Side-chain swaps in a minibinder against a bacterial copper-binding protein

The target is a copper-binding protein from Pseudomonadota, or possibly one domain of it, with the sequence: MTLPTINGEVKKIDESAGKMTIKHDAITNLDMGAMTMVFKANDPAMLKEVKPGDKIKFSADKVKGQITVMMV

Its site spans several strands and their neighbouring loops, mixing methionines with charged side chains. The binder has 91 residues and starts as: GFEIEVEPEDEDPDSPKARREFKKNVKDLKKKLKKAGYTDYLVVRPDKNTVKFYLPNASNKLIRGIGRAFYDKVTMQPMSDEAMKEYRENN

Here is the predicted structure of the unmutated complex.
């Protein structure tokens, strides 16, 4: 199954926790509506490639019980 | 469970507008939870610019409704083990 591509705006980066906050459109594969949410980054290198205010296209999935950005 | 965080807008959190909207958003979230019949939540205030709502048993329908109604006004995340411990210790 291919993960949908979601539009969002990066609101906050927390490199020490490996997390990012994204104001995003609905994420249908996770049954989530549009909201602003904290995600874990699957690859910590992602956190160095984006900054608050960036508008991004990303995918997300649940990995070991954590809601995780898979690709940016 | 979900944690919902309310903060004032970043531009000037001490401005009268930012303080008013912050208080309104907290009040409105409490009203939404009351209208939904959801009373099993804890409110904590770690500092003057942060109010957290812990919703340990919130349904997905409630969470989607909050996300839609408070889009760009609150930040949401699943409750961590640490948040669950804080909820139990204070409730």
């Amino acid at each position: 199954m291919t993960l949908p591509t979601i539009n969002g705006e990066v609101k906050k980066i927390d490199e020490s926790a490996g997390k990012m906050t994204i104001k995003h459109d609905a994420i249908t594969n996770l049954d989530m509506g549009a909201m602003t949410m904290v995600f874990k980054a699957n690859d910590p290198a992602m956190l160095k490639e984006v900054k608050p205010g960036d508008k991004i296209k990303f995918s997300a999935d649940k990995v070991k019980g954590q809601i995780t950005v898979m690709m940016v | 469970g979900f944690e919902i965080e309310v903060e004032p807008e970043d531009e000037d959190p001490d401005s009268p507008k930012a303080r008013r909207e912050f208080k309104k958003n907290v009040k409105d979230l409490k009203k939404k939870l009351k209208k939904a019949g959801y009373t099993d939540y804890l409110v904590v205030r770690p500092d003057k610019n942060t109010v957290k709502f812990y919703l340990p048993n919130a349904s997905n329908k409630l969470i989607r409704g909050i996300g839609r109604a408070f889009y760009d006004k609150v930040t949401m995340q699943p409750m961590s083990d640490e948040a669950m411990k804080e909820y139990r210790e204070n409730n």

All structures here are computed rather than measured, as is every verdict on whether a swap helps, harms or maintains binding. In the starting model, the backbone of binder Met76, in the fourth strand, hydrogen-bonds with those of target Thr36 and Val38. Binder Tyr71 rests against target Lys23, Ala34 and Met35, while binder Arg64 and Asp72 form salt bridges with target Asp31 and Lys23, respectively. Each candidate is built on the running best, and its swaps carry forward only if it ranks higher.

The first candidate has alanine in place of Val74 and valine in place of Thr75, and is predicted to strengthen binding. Loop position 74 only grazes target Thr36 either way. In the fourth strand, valine settles against target Thr21, where threonine merely brushed Thr21, Thr36 and Val38, and binder Tyr71 gains a backbone hydrogen bond to target Thr36. Better nonpolar packing may be responsible, though neither swap is tested alone. Both enter the running best.

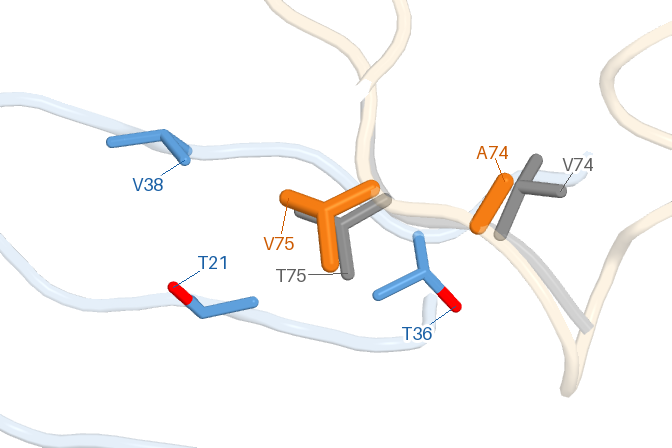
Alanine in place of Val74 and valine in place of Thr75, with old side chains gray, new ones orange and target Thr21, Thr36 and Val38 blue. These views use one predicted model apiece and draw its polar contacts as dashes; only those that persist from model to model count as bonds in the text.

With threonine in place of Tyr71 and tyrosine in place of Val75, the next candidate ranks far lower. No reliable bound arrangement emerges. Threonine may be too short to cover target Lys23, His24, Ala34 and Met35 as the loop tyrosine does, or the new ring may crowd target Thr21.

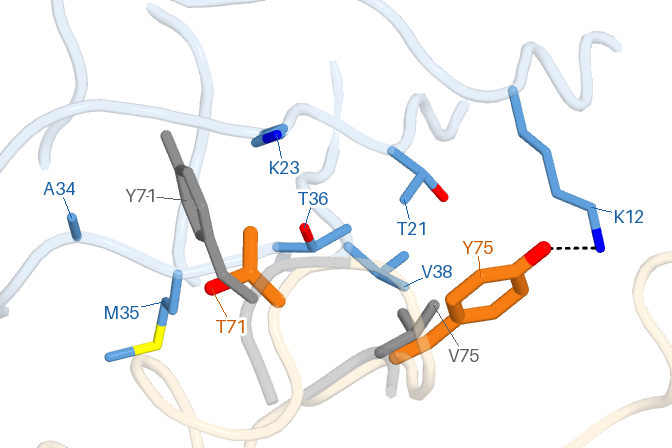
Threonine in place of Tyr71 and tyrosine in place of Val75, with target residues including Thr21, Lys23 and Met35.

Lysine in place of Asn60, together with leucine in place of Asp72, is far inferior by the score. Binder Asn60, in the second helix, lies at the edge of target Asp31, while Asp72 pairs with target Lys23 from a loop. Leucine cannot keep that salt bridge, a plausible cost, but the model is too uncertain to show new contacts.

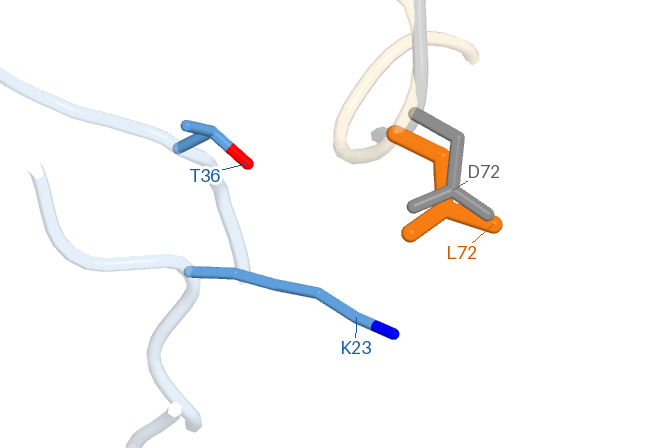
Leucine in place of Asp72, beside target Lys23 and Thr36.

Leucine in place of Asn60 and alanine in place of Val75 are together predicted to weaken binding. Leucine makes no consistent target contact, and alanine only skims target Thr21, where valine fits snugly. The lost packing may explain the decline, which comes despite a new salt bridge from binder Glu7 to target Lys12.

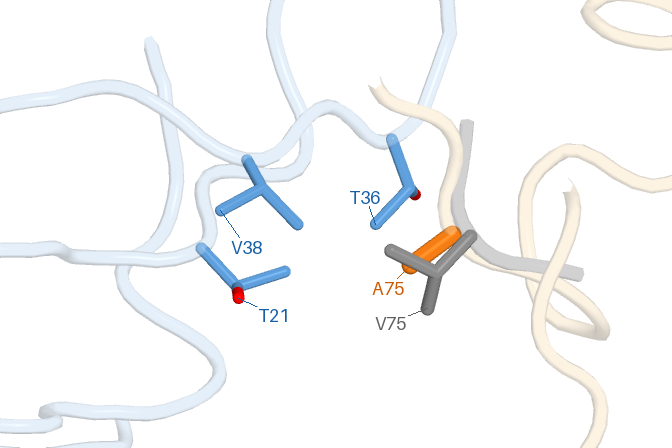
Alanine in place of Val75, near target Thr21, Thr36 and Val38.

Glutamate in place of Lys85 leaves the ranking essentially unchanged. Neither side chain engages the target from this position in the third helix, which probably explains why reversing the charge matters so little.

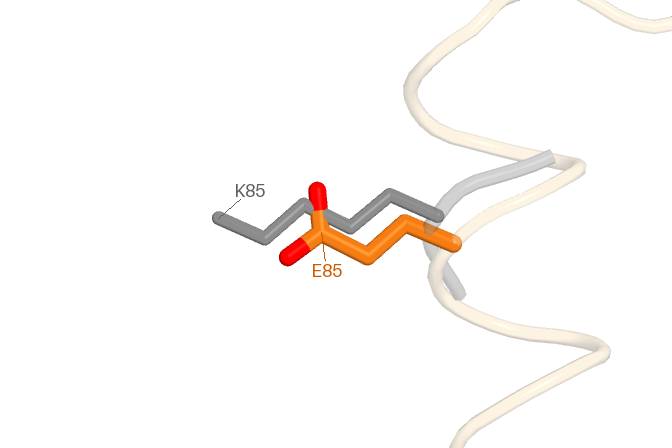
Glutamate in place of Lys85, with no target residue near enough to draw.

A candidate with aspartate in place of Arg64 ranks about level with the running best. From the second helix, arginine forms a salt bridge with target Asp31 and lies against Gly33; aspartate instead hydrogen-bonds to the Gly33 backbone. Either the new bond compensates or the bridge contributes little. Arginine stays.

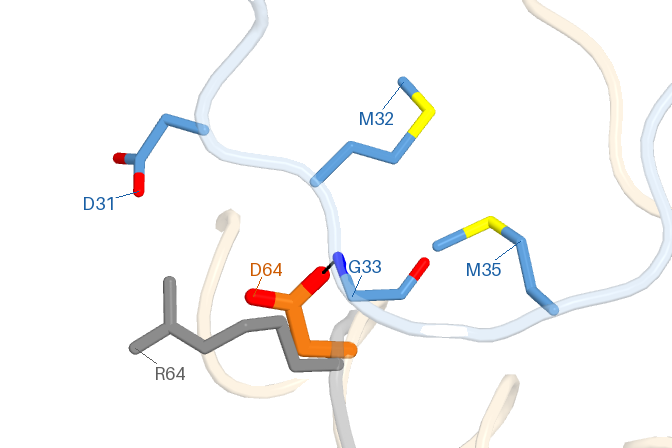
Aspartate in place of Arg64, with target Asp31, Met32, Gly33 and Met35.

Alanine in place of Asn90 makes no appreciable difference to predicted binding. This third-helix position has no lasting contact with the target before or after the swap.

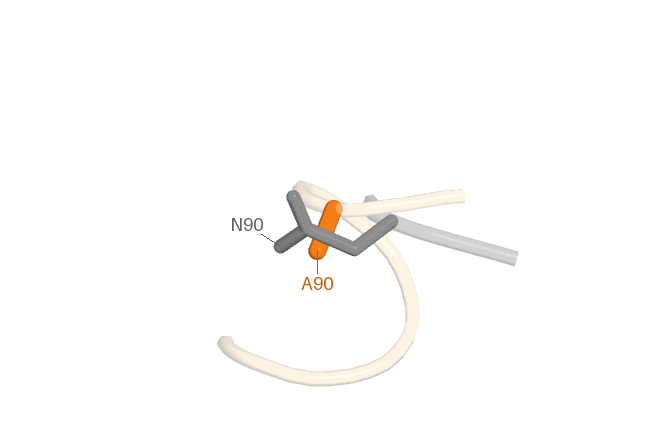
Alanine in place of Asn90, with no target residue within drawing distance.

Phenylalanine in place of Tyr71, combined with histidine in place of Ala74, is predicted to weaken binding greatly. The binder can no longer be placed with confidence. Tyrosine hydrogen-bonds to the backbone of target His24, and phenylalanine lacks the hydroxyl to do so; histidine might also be too bulky beside target Thr36. The two effects cannot be separated.

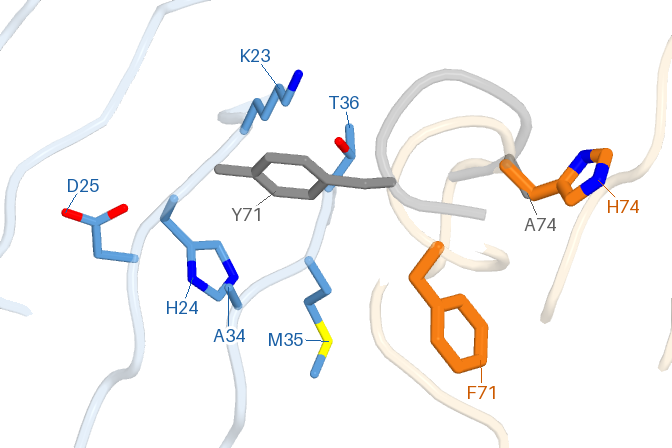
Phenylalanine in place of Tyr71 and histidine in place of Ala74, with target residues including His24, Met35 and Thr36.

The candidate carrying methionine in place of Ile63 and asparagine in place of Asp72 ranks lower. Position 63, in the second helix, remains in glancing contact with target Met35. Asparagine reduces the salt bridge with target Lys23 to a hydrogen bond, suggesting that negative charge is useful here, although the methionine may share the blame.

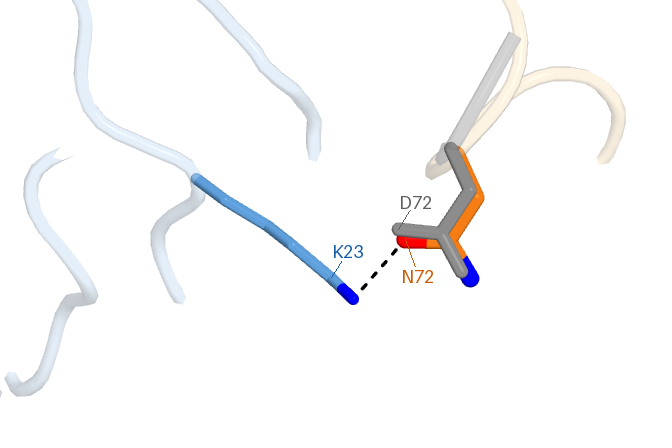
Asparagine in place of Asp72, beside target Lys23.

Aspartate in place of Asn60, paired with tyrosine in place of Met76, is inferior by the score. The modelled complex is unreliable, so any explanation is tentative. A rigid ring may fit against target Met35 less well than flexible methionine does, and the added carboxylate may repel target Asp31.

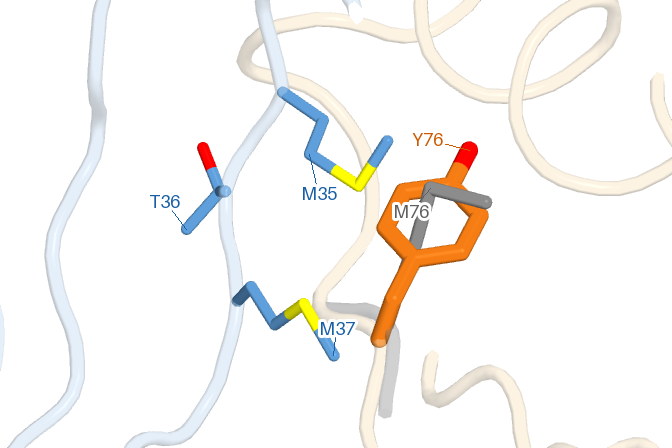
Tyrosine in place of Met76, with target Met35, Thr36 and Met37.

Predicted binding weakens with lysine in place of Asn60 and alanine in place of Ile63. Despite its complementary charge, lysine only brushes target Asp31, as asparagine does, and alanine gives up the light touch on target Met35. Binder Val75 gains packing against target Thr36 and Met37, so the contacts do not readily explain the loss.

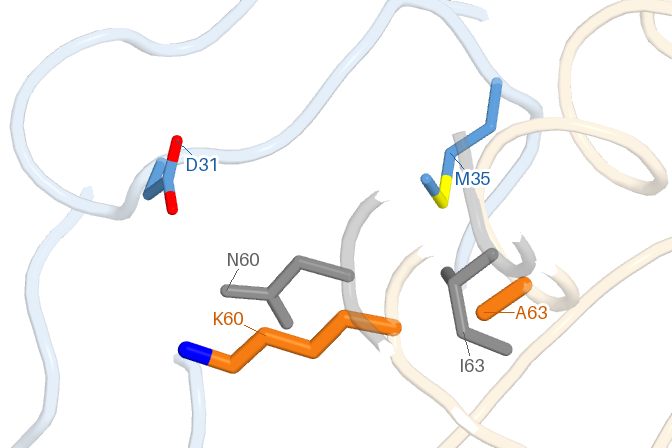
Lysine in place of Asn60 and alanine in place of Ile63, near target Asp31 and Met35.

With arginine in place of Tyr71 and alanine in place of Asn90, the candidate ranks far higher. Arginine no longer packs against target His24, but keeps the hydrogen bond to its backbone, the bond to Thr36 and the packing along Lys23, Ala34 and Met35. It also adds a salt bridge with target Asp25. Its long stem appears to stand in for the ring while its charged tip reaches a new partner. Since Ala90 stays clear of the target and is neutral alone, arginine very likely accounts for the gain. Both swaps join the running best.

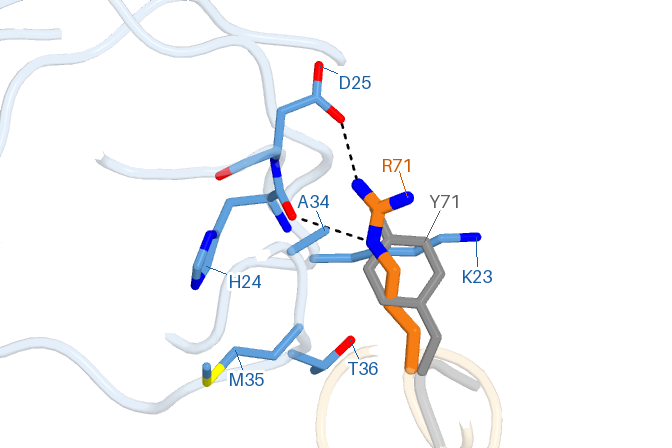
Arginine in place of Tyr71, with target Lys23, His24, Asp25, Ala34, Met35 and Thr36.

Methionine in place of Gln77 is roughly equivalent by the score. Both side chains lie against target Val38 from the fourth strand, suggesting that either offers enough surface. Binder Val75 picks up contact with target Met37, without evident benefit.

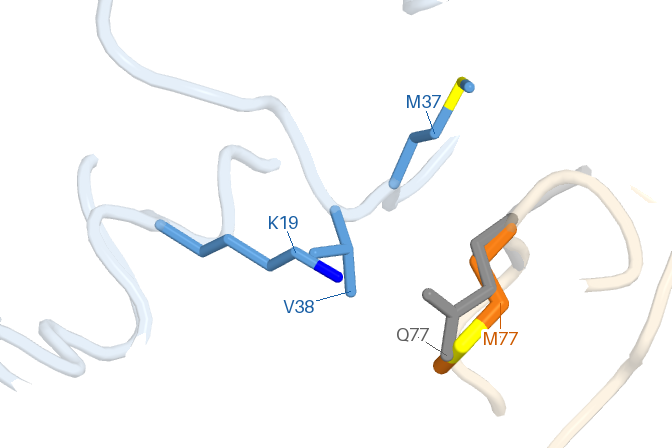
Methionine in place of Gln77, near target Lys19, Met37 and Val38.

Lysine in place of Arg68 is predicted to preserve binding. The charge in the second helix is retained, while a bond between this residue's backbone and that of target Ala34 fades to a slight contact. That hydrogen bond seems dispensable.

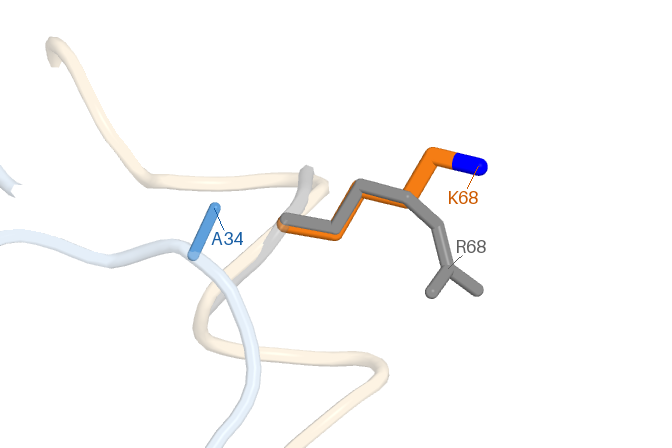
Lysine in place of Arg68, beside target Ala34.

A candidate with phenylalanine in place of Asn60 and methionine in place of Gln77 ranks far lower. Methionine again meets target Val38 and is neutral alone, which points to phenylalanine. In the current running best, binder Asn60 hydrogen-bonds to the backbone of target Asp31; the ring cannot, and scarcely reaches that residue. Added packing of binder Val75 on target Thr36 does not rescue the candidate.

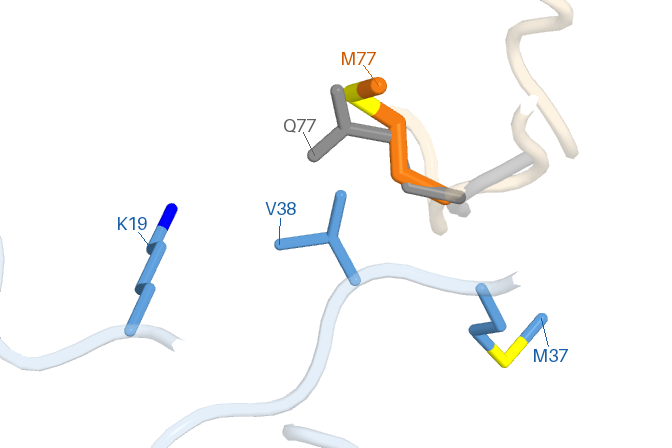
Methionine in place of Gln77, with target Lys19, Met37 and Val38.

Leucine in place of Phe2, along with glutamate in place of Arg71, is predicted to weaken binding. In the first strand, leucine loses the ring's contact with target Met37. Glutamate abandons target His24, Asp25, Ala34 and Met35 and forms a salt bridge with Lys23, while binder Asp72 switches from that lysine to target Lys11. Binder Ile63 now packs against target Met35, but the losses at either swapped position could outweigh this.

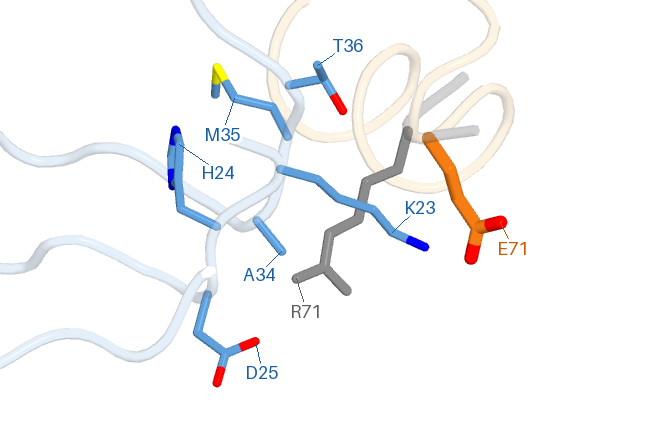
Glutamate in place of Arg71, with target residues including Lys23, His24 and Asp25.

Tryptophan in place of Phe2 is superior by the score. Phenylalanine packs against target Met37 alone, whereas tryptophan spans Met32, Met35 and Met37. Flexible, polarizable methionines suit aromatic faces, so broader coverage of this patch is the likely cause. The swap is kept.

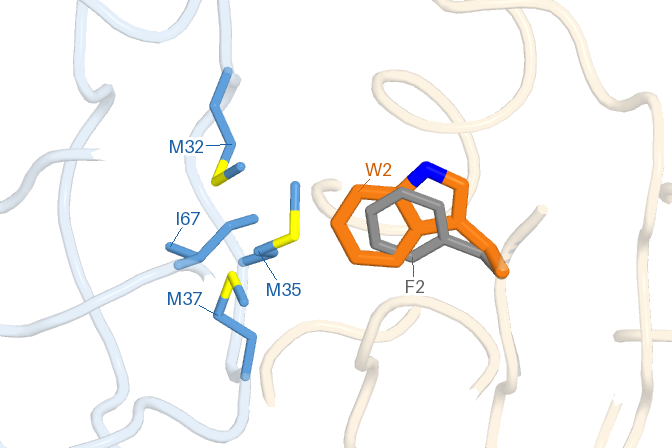
Tryptophan in place of Phe2, with target Met32, Met35, Met37 and Ile67.

This last candidate is the best overall and ranks far above the start, with a confidently predicted interface. It carries Trp2, Arg71, Ala74, Val75 and Ala90, and reads: GWEIEVEPEDEDPDSPKARREFKKNVKDLKKKLKKAGYTDYLVVRPDKNTVKFYLPNASNKLIRGIGRAFRDKAVMQPMSDEAMKEYREAN

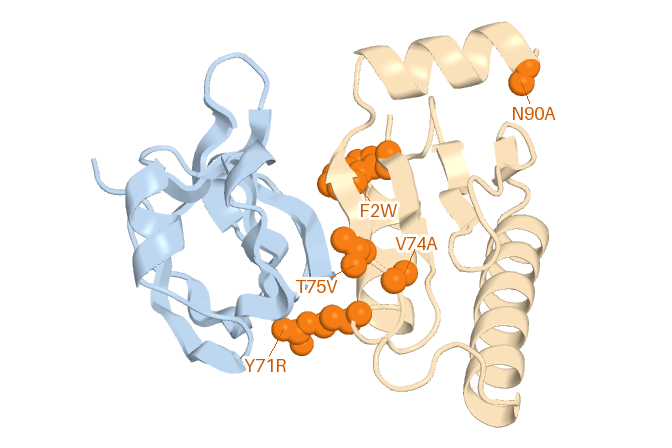
The whole final complex, with the target pale blue, the binder pale orange and side chains that differ from the start as orange spheres.

Against this target, the predictions favor a binder strand that pairs with target Thr36 and Val38 and presents packing side chains: binder Val75, Met76, Gln77 and Pro78 meet target Thr21, Met35, Val38 and Ile67, respectively. They favor a broad aromatic at binder position 2 over the methionine patch, and at 71 a long, positive hydrogen-bond donor that reaches target His24 and Asp25. An acid at 72 facing target Lys23 and asparagine at 60 beside target Asp31 appear worth keeping, although both are changed only in paired swaps.

The swaps tried at binder positions 64, 68, 77, 85 and 90 have little predicted effect. The predictions argue against phenylalanine at 60 and, less certainly because the swaps come in pairs, against threonine, phenylalanine or glutamate at 71, an uncharged residue at 72, tyrosine at 75 or 76, and smaller side chains at 2, 63 or 75.